Tuning a minibinder against a Tat pathway signal sequence domain protein

The most distinctive residue at this site is an aspartate that follows a run of prolines and glycines in a target loop, offering a negative charge where side chains are otherwise small. The target is a Tat pathway signal sequence domain protein, possibly just one domain of it, and the binder has 70 residues. Every structure and effect on binding here comes from a prediction model, with nothing measured.

Target sequence: MRRIALGLVSAACSTVLAATPALADSPQFRYARNTLDSSGALITSFKEVGLGTGTTSVRITVTAAATAVYQCFNNGGNHPKARNKETLEADTIVSADFPVRNGQTTGSLTTGPLGPGDFKCPSGQTLFLESVSYSNVFVSDAAGHNLRATPSTISNNHLHIRV

Starting binder: MTLRFLVNAGGLLFTIEADKDATKEKATVKKGNITVEFSFKRPKKKKRVITLTIKVEGKPPVTIEQRLKN

Co-folded model of the target and the binder:
């Protein structure tokens, strides 16, 4: 009559390890996607899953390197003067809280375009936003889960928006 | 002297002007049935950092930080 209590302890240890599905409940971004709107703003859409069932809200952050090119035009926008051009560059960080349902959230965040700051056109010229570019775009949560948004660089060099 | 920001909110593009020396300002802009409240902060110690908060009615507040490279 041999009862090996050590064999049952080993089975219990295996059961304990198998019963810890923490990896199945770990938050994870399913996608992060970039688009531009007609104003040259970056829209990053996302889905995160594996949020806890008791979680009702999650703070999502999008970071991007942003560029905007402004140019002055004569004659209501018909004739550029090359010396009347300014490039604005910034790292942008945009955040908001999103509702969580069934351990999941979907949403989007919009940033840019960068404004001209203190750049001004001479009298008789009109300011236009000519181009935008965004790169190094990441979506993240407060716990540090993240995903690179695609395409990793997105631009429009033909905006010609009067400002 | 003014600084001009562009703010995309509610699917619309707004131009917001602030005094170049301002460290804090608020504005409310209305277009149709969309009301946008925005606030601007520019700390003196971090002149190249601009913080914007955008509130669109019925939506969570959005915080934007811009770290200007020049």
């Amino acid at each position: 009559m041999r009862r090996i209590a050590l064999g049952l302890v080993s089975a219990a240890c295996s059961t304990v390890l198998a019963a810890t599905p923490a990896l199945a409940d770990s938050p994870q971004f399913r996608y992060a996607r970039n688009t531009l709107d007609s104003s040259g703003a970056l829209i990053t859409s996302f889905k995160e899953v594996g949020l806890g069932t008791g979680t009702t809200s999650v703070r999502i952050t999008v970071t991007a390197a942003a560029t905007a090119v402004y140019q002055c035009f004569n004659n209501g926008g018909n004739h550029p003067k090359a010396r009347n051009k300014e490039t604005l560059e910034a790292d942008t960080i945009v955040s908001a809280d999103f509702p969580v349902r069934n351990g999941q959230t979907t949403g989007s965040l919009t940033t840019g375009p960068l404004g001209p700051g203190d750049f001004k056109c001479p009298s008789g010229q009109t300011l236009f936003l000519e181009s935008v570019s965004y790169s190094n775009v990441f979506v993240s949560d407060a716990a540090g889960h993240n995903l690179r948004a695609t395409p990793s660089t997105i631009s429009n060099n033909h905006l010609h928006i009067r400002v | 002297m003014t600084l001009r920001f562009l703010v995309n909110a509610g699917g619309l593009l707004f131009t917001i002007e602030a005094d170049k020396d301002a460290t804090k300002e608020k504005a409310t802009v209305k277009k149709g049935n969309i009301t946008v409240e925005f606030s601007f902060k520019r700390p003196k110690k971090k002149k190249r950092v601009i913080t914007l908060t955008i509130k669109v009615e019925g939506k969570p507040p959005v915080t934007i930080e811009q770290r200007l490279k020049n």

The binder's first strand lies along that loop, from target Pro113 to Asp118, and binder Lys20 forms a salt bridge with the aspartate. Binder Asn8 hydrogen bonds to target Asp37 and Ser39. The binder's sixth strand and the loop after it pair, backbone to backbone, with the target strand from Glu89 to Ser95. Each trial is compared with the parent sequence, meaning the best design so far.

Trial 1 makes V62L and L68P at either end of the sixth strand, where Val62 grazes target Val94 and Leu68 grazes target Glu89 and Ala90. The variant scores below the parent sequence. Leu62 sits more firmly against Val94, while Pro68 keeps only faint contacts. Proline lacks a backbone NH and may strain the strand, though neither mutation is tested alone.

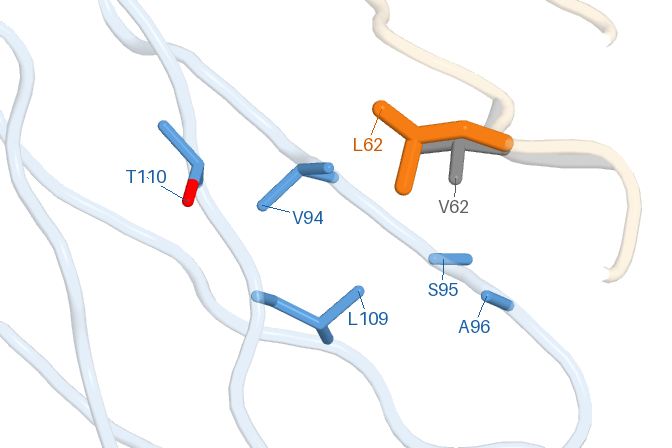
V62L near target Val94, Ser95 and Ala96, with the old side chain gray, the new one orange and target residues blue. Only one of the repeated predictions is pictured each time, with dashes for its possible hydrogen bonds; the text goes by what most predictions agree on, which may be fewer bonds.

Trial 2 combines M1L, F5L and L6M. At the binder's tip Met1 brushes target Asp118, and in the first strand Phe5 brushes target Gly115 while Leu6 rests on Pro113 and Gly115. Predicted binding is essentially unchanged, and the parent sequence stays. Leu1 has no lasting contact, Leu5 still brushes Gly115, and Met6 keeps Gly115 but loses Pro113. A flexible, nonpolar methionine seems an adequate substitute here.

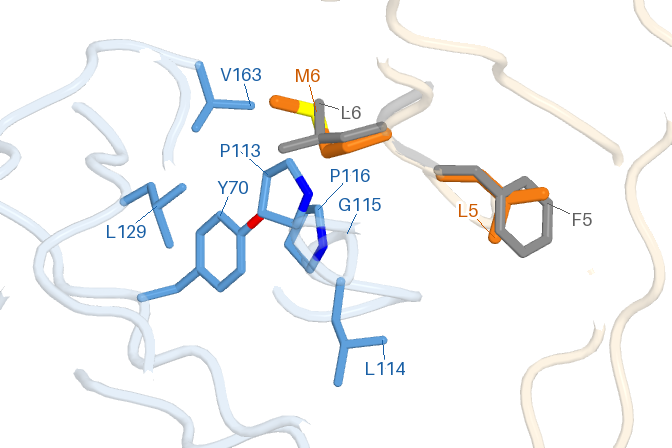
L6M and F5L beside target Pro113, Leu114, Gly115 and Pro116.

Trial 3 changes the same Phe5 and Leu6, over target Gly115 and Pro113, with F5Y and L6R. Predicted binding is reduced. Tyr5 touches as lightly as phenylalanine does, and Arg6 retains only Gly115. Methionine also loses Pro113 without a penalty, so the likelier problem is a charge on this nonpolar patch, although Tyr5 may contribute.

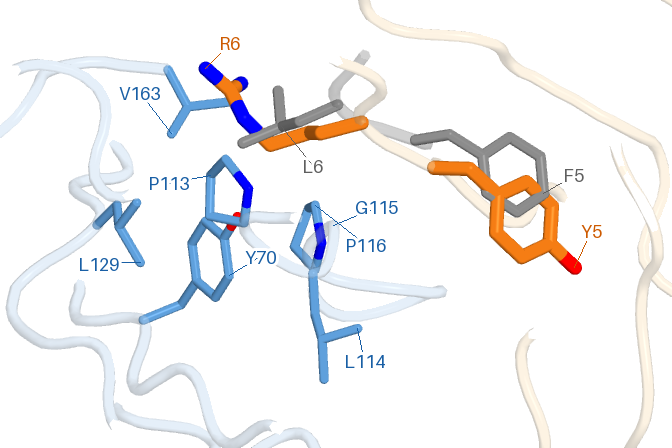
L6R and F5Y with target Tyr70, Pro113 and Gly115.

Trial 4 rewrites the sixth strand with I64L, Q66N and R67I. Ile64 lies against target Val94, Gln66 reaches target Leu114, and Arg67 makes a backbone hydrogen bond to target Asp91. This one scores far below the parent sequence. The backbone bond survives, but Leu64 and Asn66 only skim the target, the binder shifts, and Lys20 loses its salt bridge. Asparagine is shorter than glutamine and leucine branches differently from isoleucine, so the side-chain fit has probably loosened.

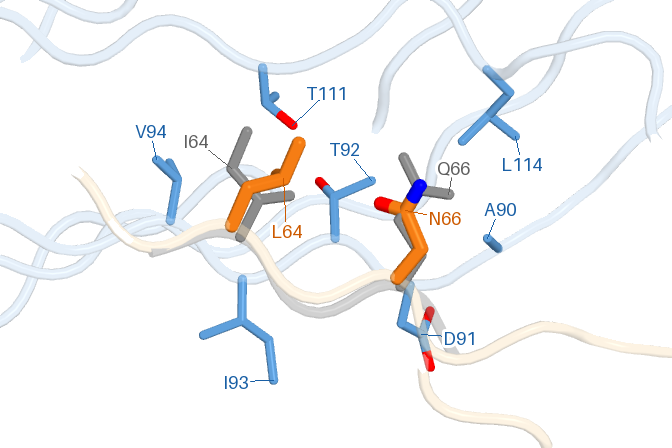
I64L and Q66N facing target Thr92, Val94 and Leu114.

Trial 5 brings L3E, T63I and L68N. Leu3, in the first strand, contacts target Gly117 and Asp118. Thr63 pairs through its backbone with target Ser95, and Leu68 lightly touches target Glu89 and Ala90. Predicted binding is improved, and all three mutations enter the parent sequence. The new residues keep the same contacts, which leaves the gain unexplained. Isoleucine suits a strand, and two largely exposed leucines may be better off polar, but these are guesses.

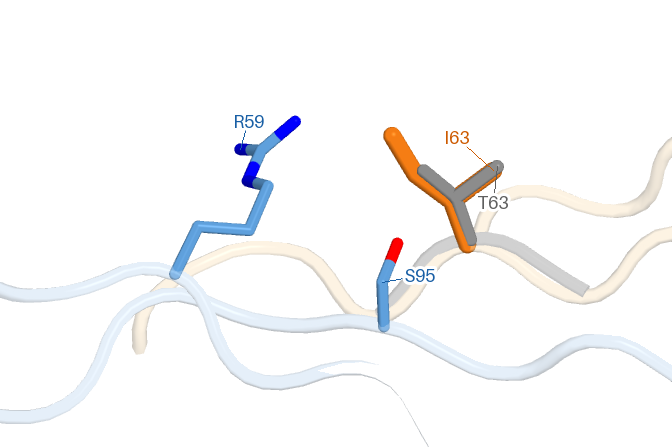
T63I next to target Arg59 and Ser95.

Trial 6 pairs L6I with K20Y, altering the leucine on target Pro113 and Gly115 and the loop lysine that bridges to target Asp118. The result scores below the parent sequence. Ile6 keeps both contacts and adds target Tyr70 and Pro116, but Tyr20 makes no lasting contact, and binder Thr2 loses the hydrogen bonds it has in the parent sequence to target Lys120. The missing polar links plausibly outweigh the extra packing.

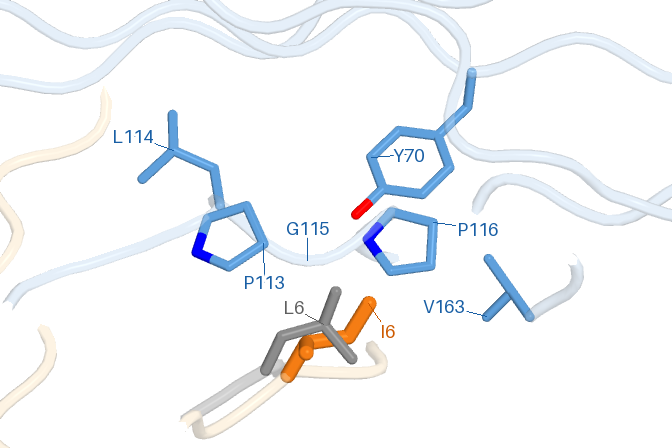
L6I among target Tyr70, Pro113, Gly115 and Pro116.

Trial 7 tries T35V and I50V in the fourth and fifth strands, where neither residue has a stable target contact. Predicted binding stays about level, so neither is kept. The valines also remain off the interface, and such conservative swaps probably leave the fold alone.

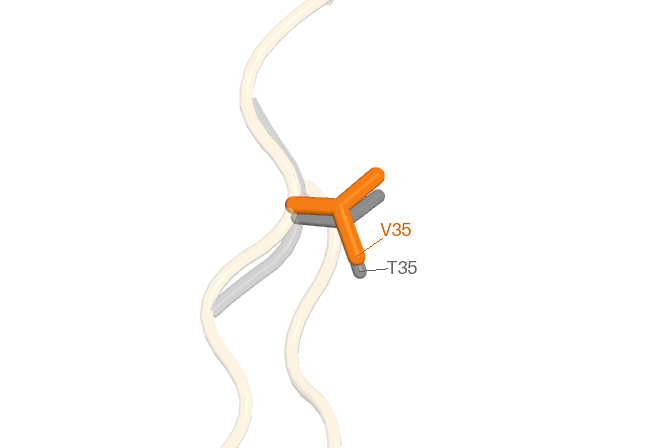
T35V, with no target residue close enough to draw.

Trial 8 makes A9V and G10E, at the end of the first strand and in the following loop. Neither Ala9 nor Gly10 is in steady contact with the target. The variant scores above the parent sequence and replaces it. The new residues make no steady contact either, and binder Thr2 even loses its backbone bond to target Lys120, so the interface offers no explanation. Valine may firm up the strand that carries Asn8, but the two mutations are never separated.

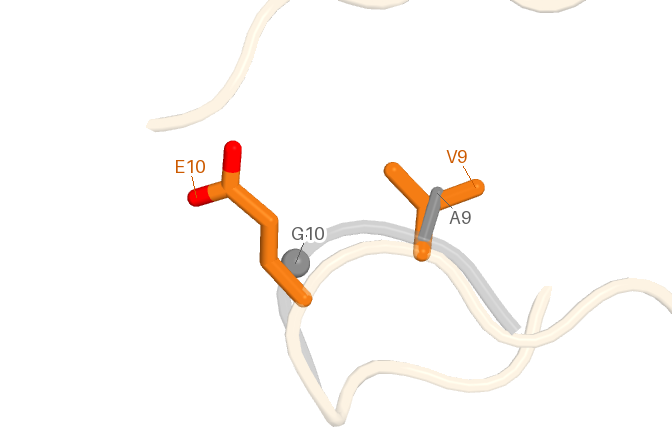
A9V and G10E, with no target residue near enough to show.

Trial 9 combines R4I, V29A and K45D. Arg4 lies on target Pro116, bonds through its backbone to Gly117 and sits near the like charge of Lys120, while binder Val29 and Lys45 are off the interface. Predicted binding is unchanged, and the parent sequence stands. Ile4 preserves the packing and the backbone bond, so removing the possible repulsion brings no evident benefit.

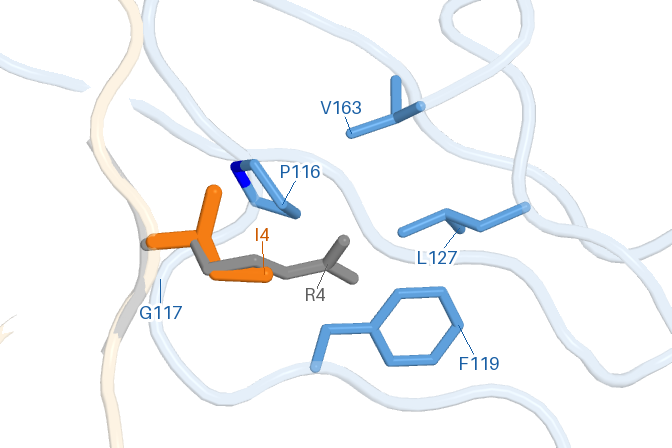
R4I beside target Pro116, Gly117 and Phe119.

Trial 10 repeats R4I at the Pro116 and Gly117 contact, now with A27I and K46D at binder positions that do not engage the target. It scores about even with the parent sequence and is set aside. Ile4 again holds both contacts, and Ile27 and Asp46 gain none, suggesting that all three swaps are tolerated.

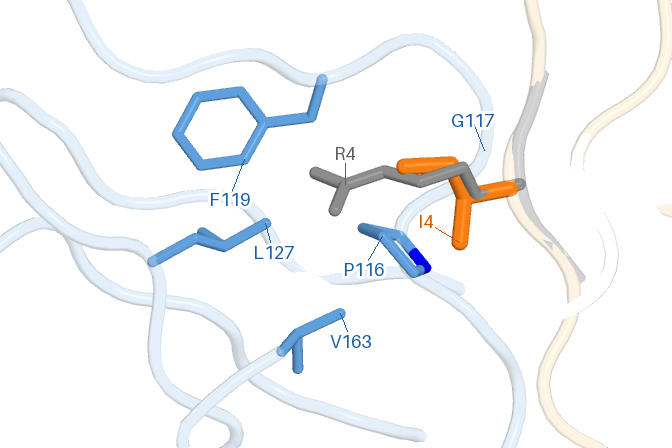
R4I with target Pro116, Gly117 and Leu127.

Trial 11 introduces E3R, L6Y and L13A. Glu3 contacts target Gly117 and Asp118, Leu6 covers target Pro113 and Gly115, and Leu13, in the second strand, touches target Ser39 and Pro113. Predicted binding is sharply reduced. Arg3 gains a salt bridge to Asp118, but Tyr6 trades Pro113 for Pro116, Ala13 loses contact, and binder Asn8 gives up its bond to target Asp37. Both leucine contacts with Pro113 are gone, which likely costs more than the salt bridge returns.

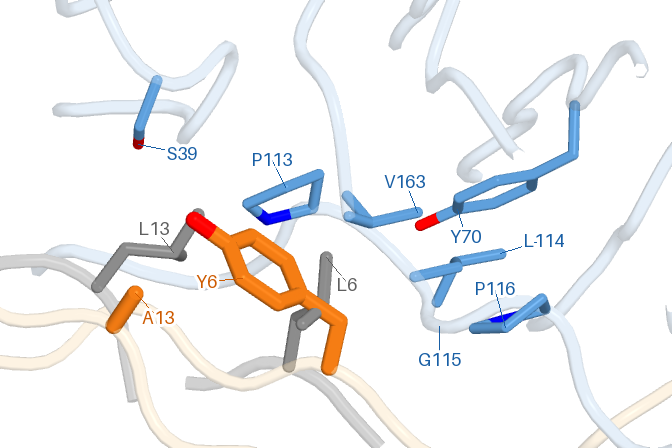
L6Y and L13A near target Ser39, Pro113 and Pro116.

Trial 12 joins R4I, against target Pro116 and Gly117, with L52I at a fifth-strand position away from the interface. Once more predicted binding is about the same, and nothing is carried forward. Ile4 keeps the arginine's contacts and Ile52 adds none. Position 4 apparently works through its backbone and simple packing, with little need for charge.

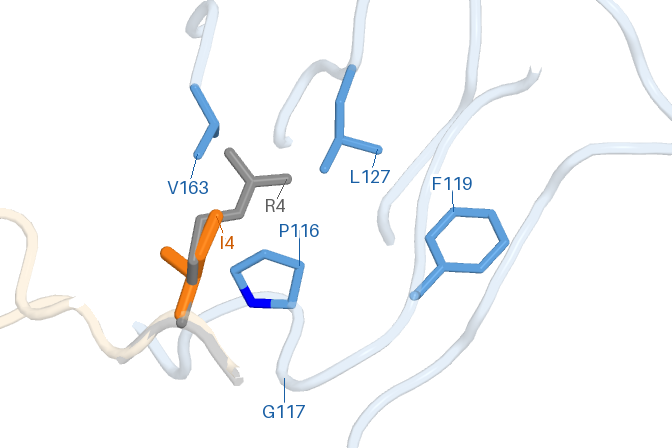
R4I alongside target Pro116, Gly117 and Val163.

Trial 13 makes T2D, E3P and Q66I. Thr2 hydrogen bonds to target Lys120, Glu3 meets target Gly117 and Asp118, and Gln66 lies against target Ala90 and Leu114. The design scores below the parent sequence. Asp2 forms no lasting contact despite the nearby lysine, Pro3 keeps only Gly117, and Ile66 merely grazes its neighbours. Any of these losses could matter, and isoleucine, like asparagine, may lack the reach of glutamine.

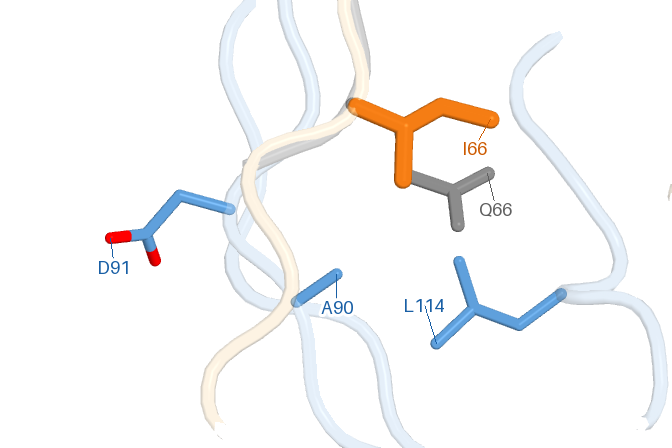
Q66I opposite target Ala90, Asp91 and Leu114.

Trial 14 tests E3R and I63L, changing the glutamate beside target Gly117 and Asp118 and the isoleucine paired with target Ser95. Predicted binding is reduced. Both new residues keep those contacts, and this time Arg3 forms no salt bridge, so the contacts give no clear reason. Leucine's weaker preference for strands is one possibility.

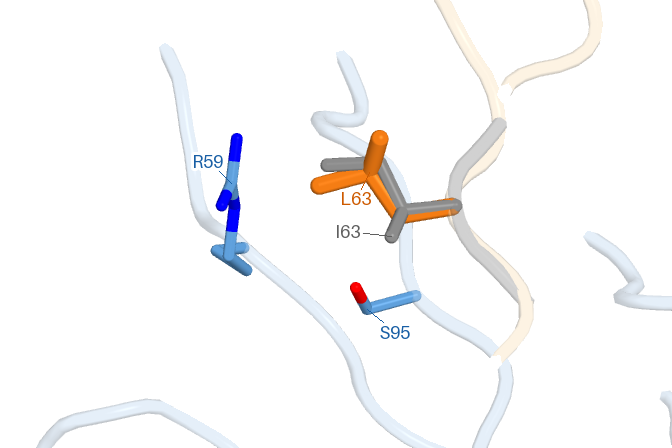
I63L near target Arg59 and Ser95.

Trial 15 applies E3L, R4Q and K69L. Glu3 and Arg4 line the target loop from Pro116 to Asp118. Lys69, just past the sixth strand, touches target Glu89 and Ala90, with a backbone bond to Glu89 and a salt bridge to Asp91. This variant comes in below the parent sequence. Leu3 and Gln4 hold the loop contacts, but Leu69 keeps only Ala90, and binder Leu6 and Glu65 lose some packing. Removing a lysine from an acidic patch is a likely cause, though E3L also undoes part of an earlier gain.

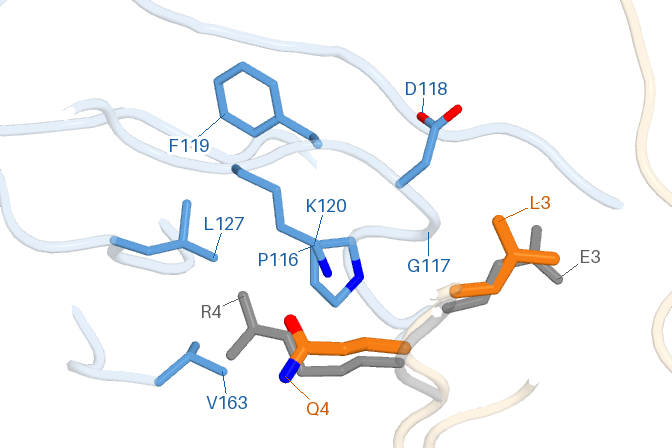
R4Q and E3L along target Pro116, Gly117, Asp118 and Lys120.

Trial 16 makes R4L and L6E, where Arg4 contacts target Pro116 and Gly117 and Leu6 contacts target Pro113 and Gly115. Predicted binding is greatly reduced. Leu4 retains its contacts, but Glu6 keeps only Gly115, binder Leu13 leaves target Ser39 and Pro113, and binder Asn8 leaves target Thr110. Since position 4 tolerates isoleucine, the carboxylate on a nonpolar patch is the stronger suspect.

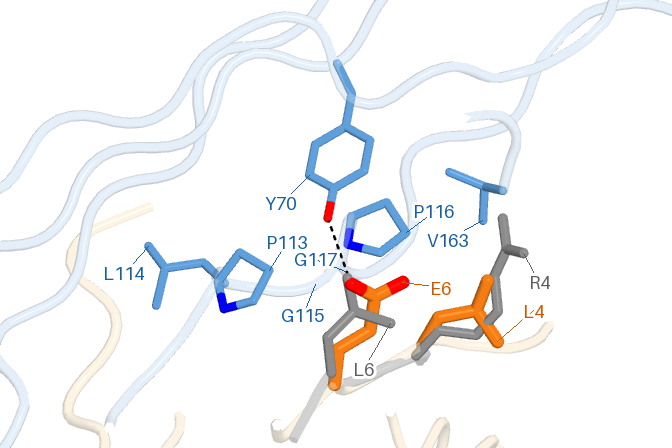
R4L and L6E over target Pro113, Gly115, Pro116 and Gly117.

The best design is the one from trial 8, carrying L3E, A9V, G10E, T63I and L68N. It scores above the start, and its interface is predicted with confidence.

Final binder: MTERFLVNVEGLLFTIEADKDATKEKATVKKGNITVEFSFKRPKKKKRVITLTIKVEGKPPVIIEQRNKN

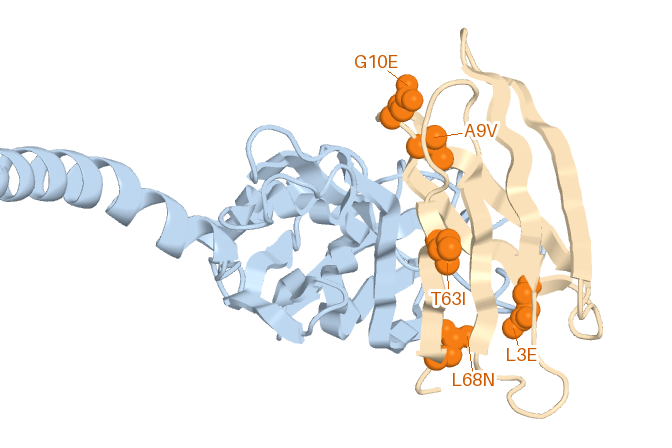
The final complex, with the target pale blue, the binder pale orange and side chains that differ from the start as orange spheres.

For this target, the predictions favor a binder that pairs one strand with target Glu89 to Ser95 and lays another along the proline-rich loop. On the pairing strand they favor keeping Ile64 against target Val94 and the long Gln66 against target Leu114. Near target Pro113 they favor leucine or methionine at binder position 6 and leucine at 13, with Asn8 bonding to target Asp37 and Ser39. Binder lysines at 20 and 69 suit target Asp118 and Asp91, while position 4 accepts arginine or isoleucine. Glu3, Val9, Glu10, Ile63 and Asn68 are favored in combination, without individual credit. The changes to avoid, all seen alongside other mutations, are a charge or tyrosine at 6, alanine at 13, shorter side chains at 66, arginine at 3, proline in the contacting strands, and the loss of either lysine.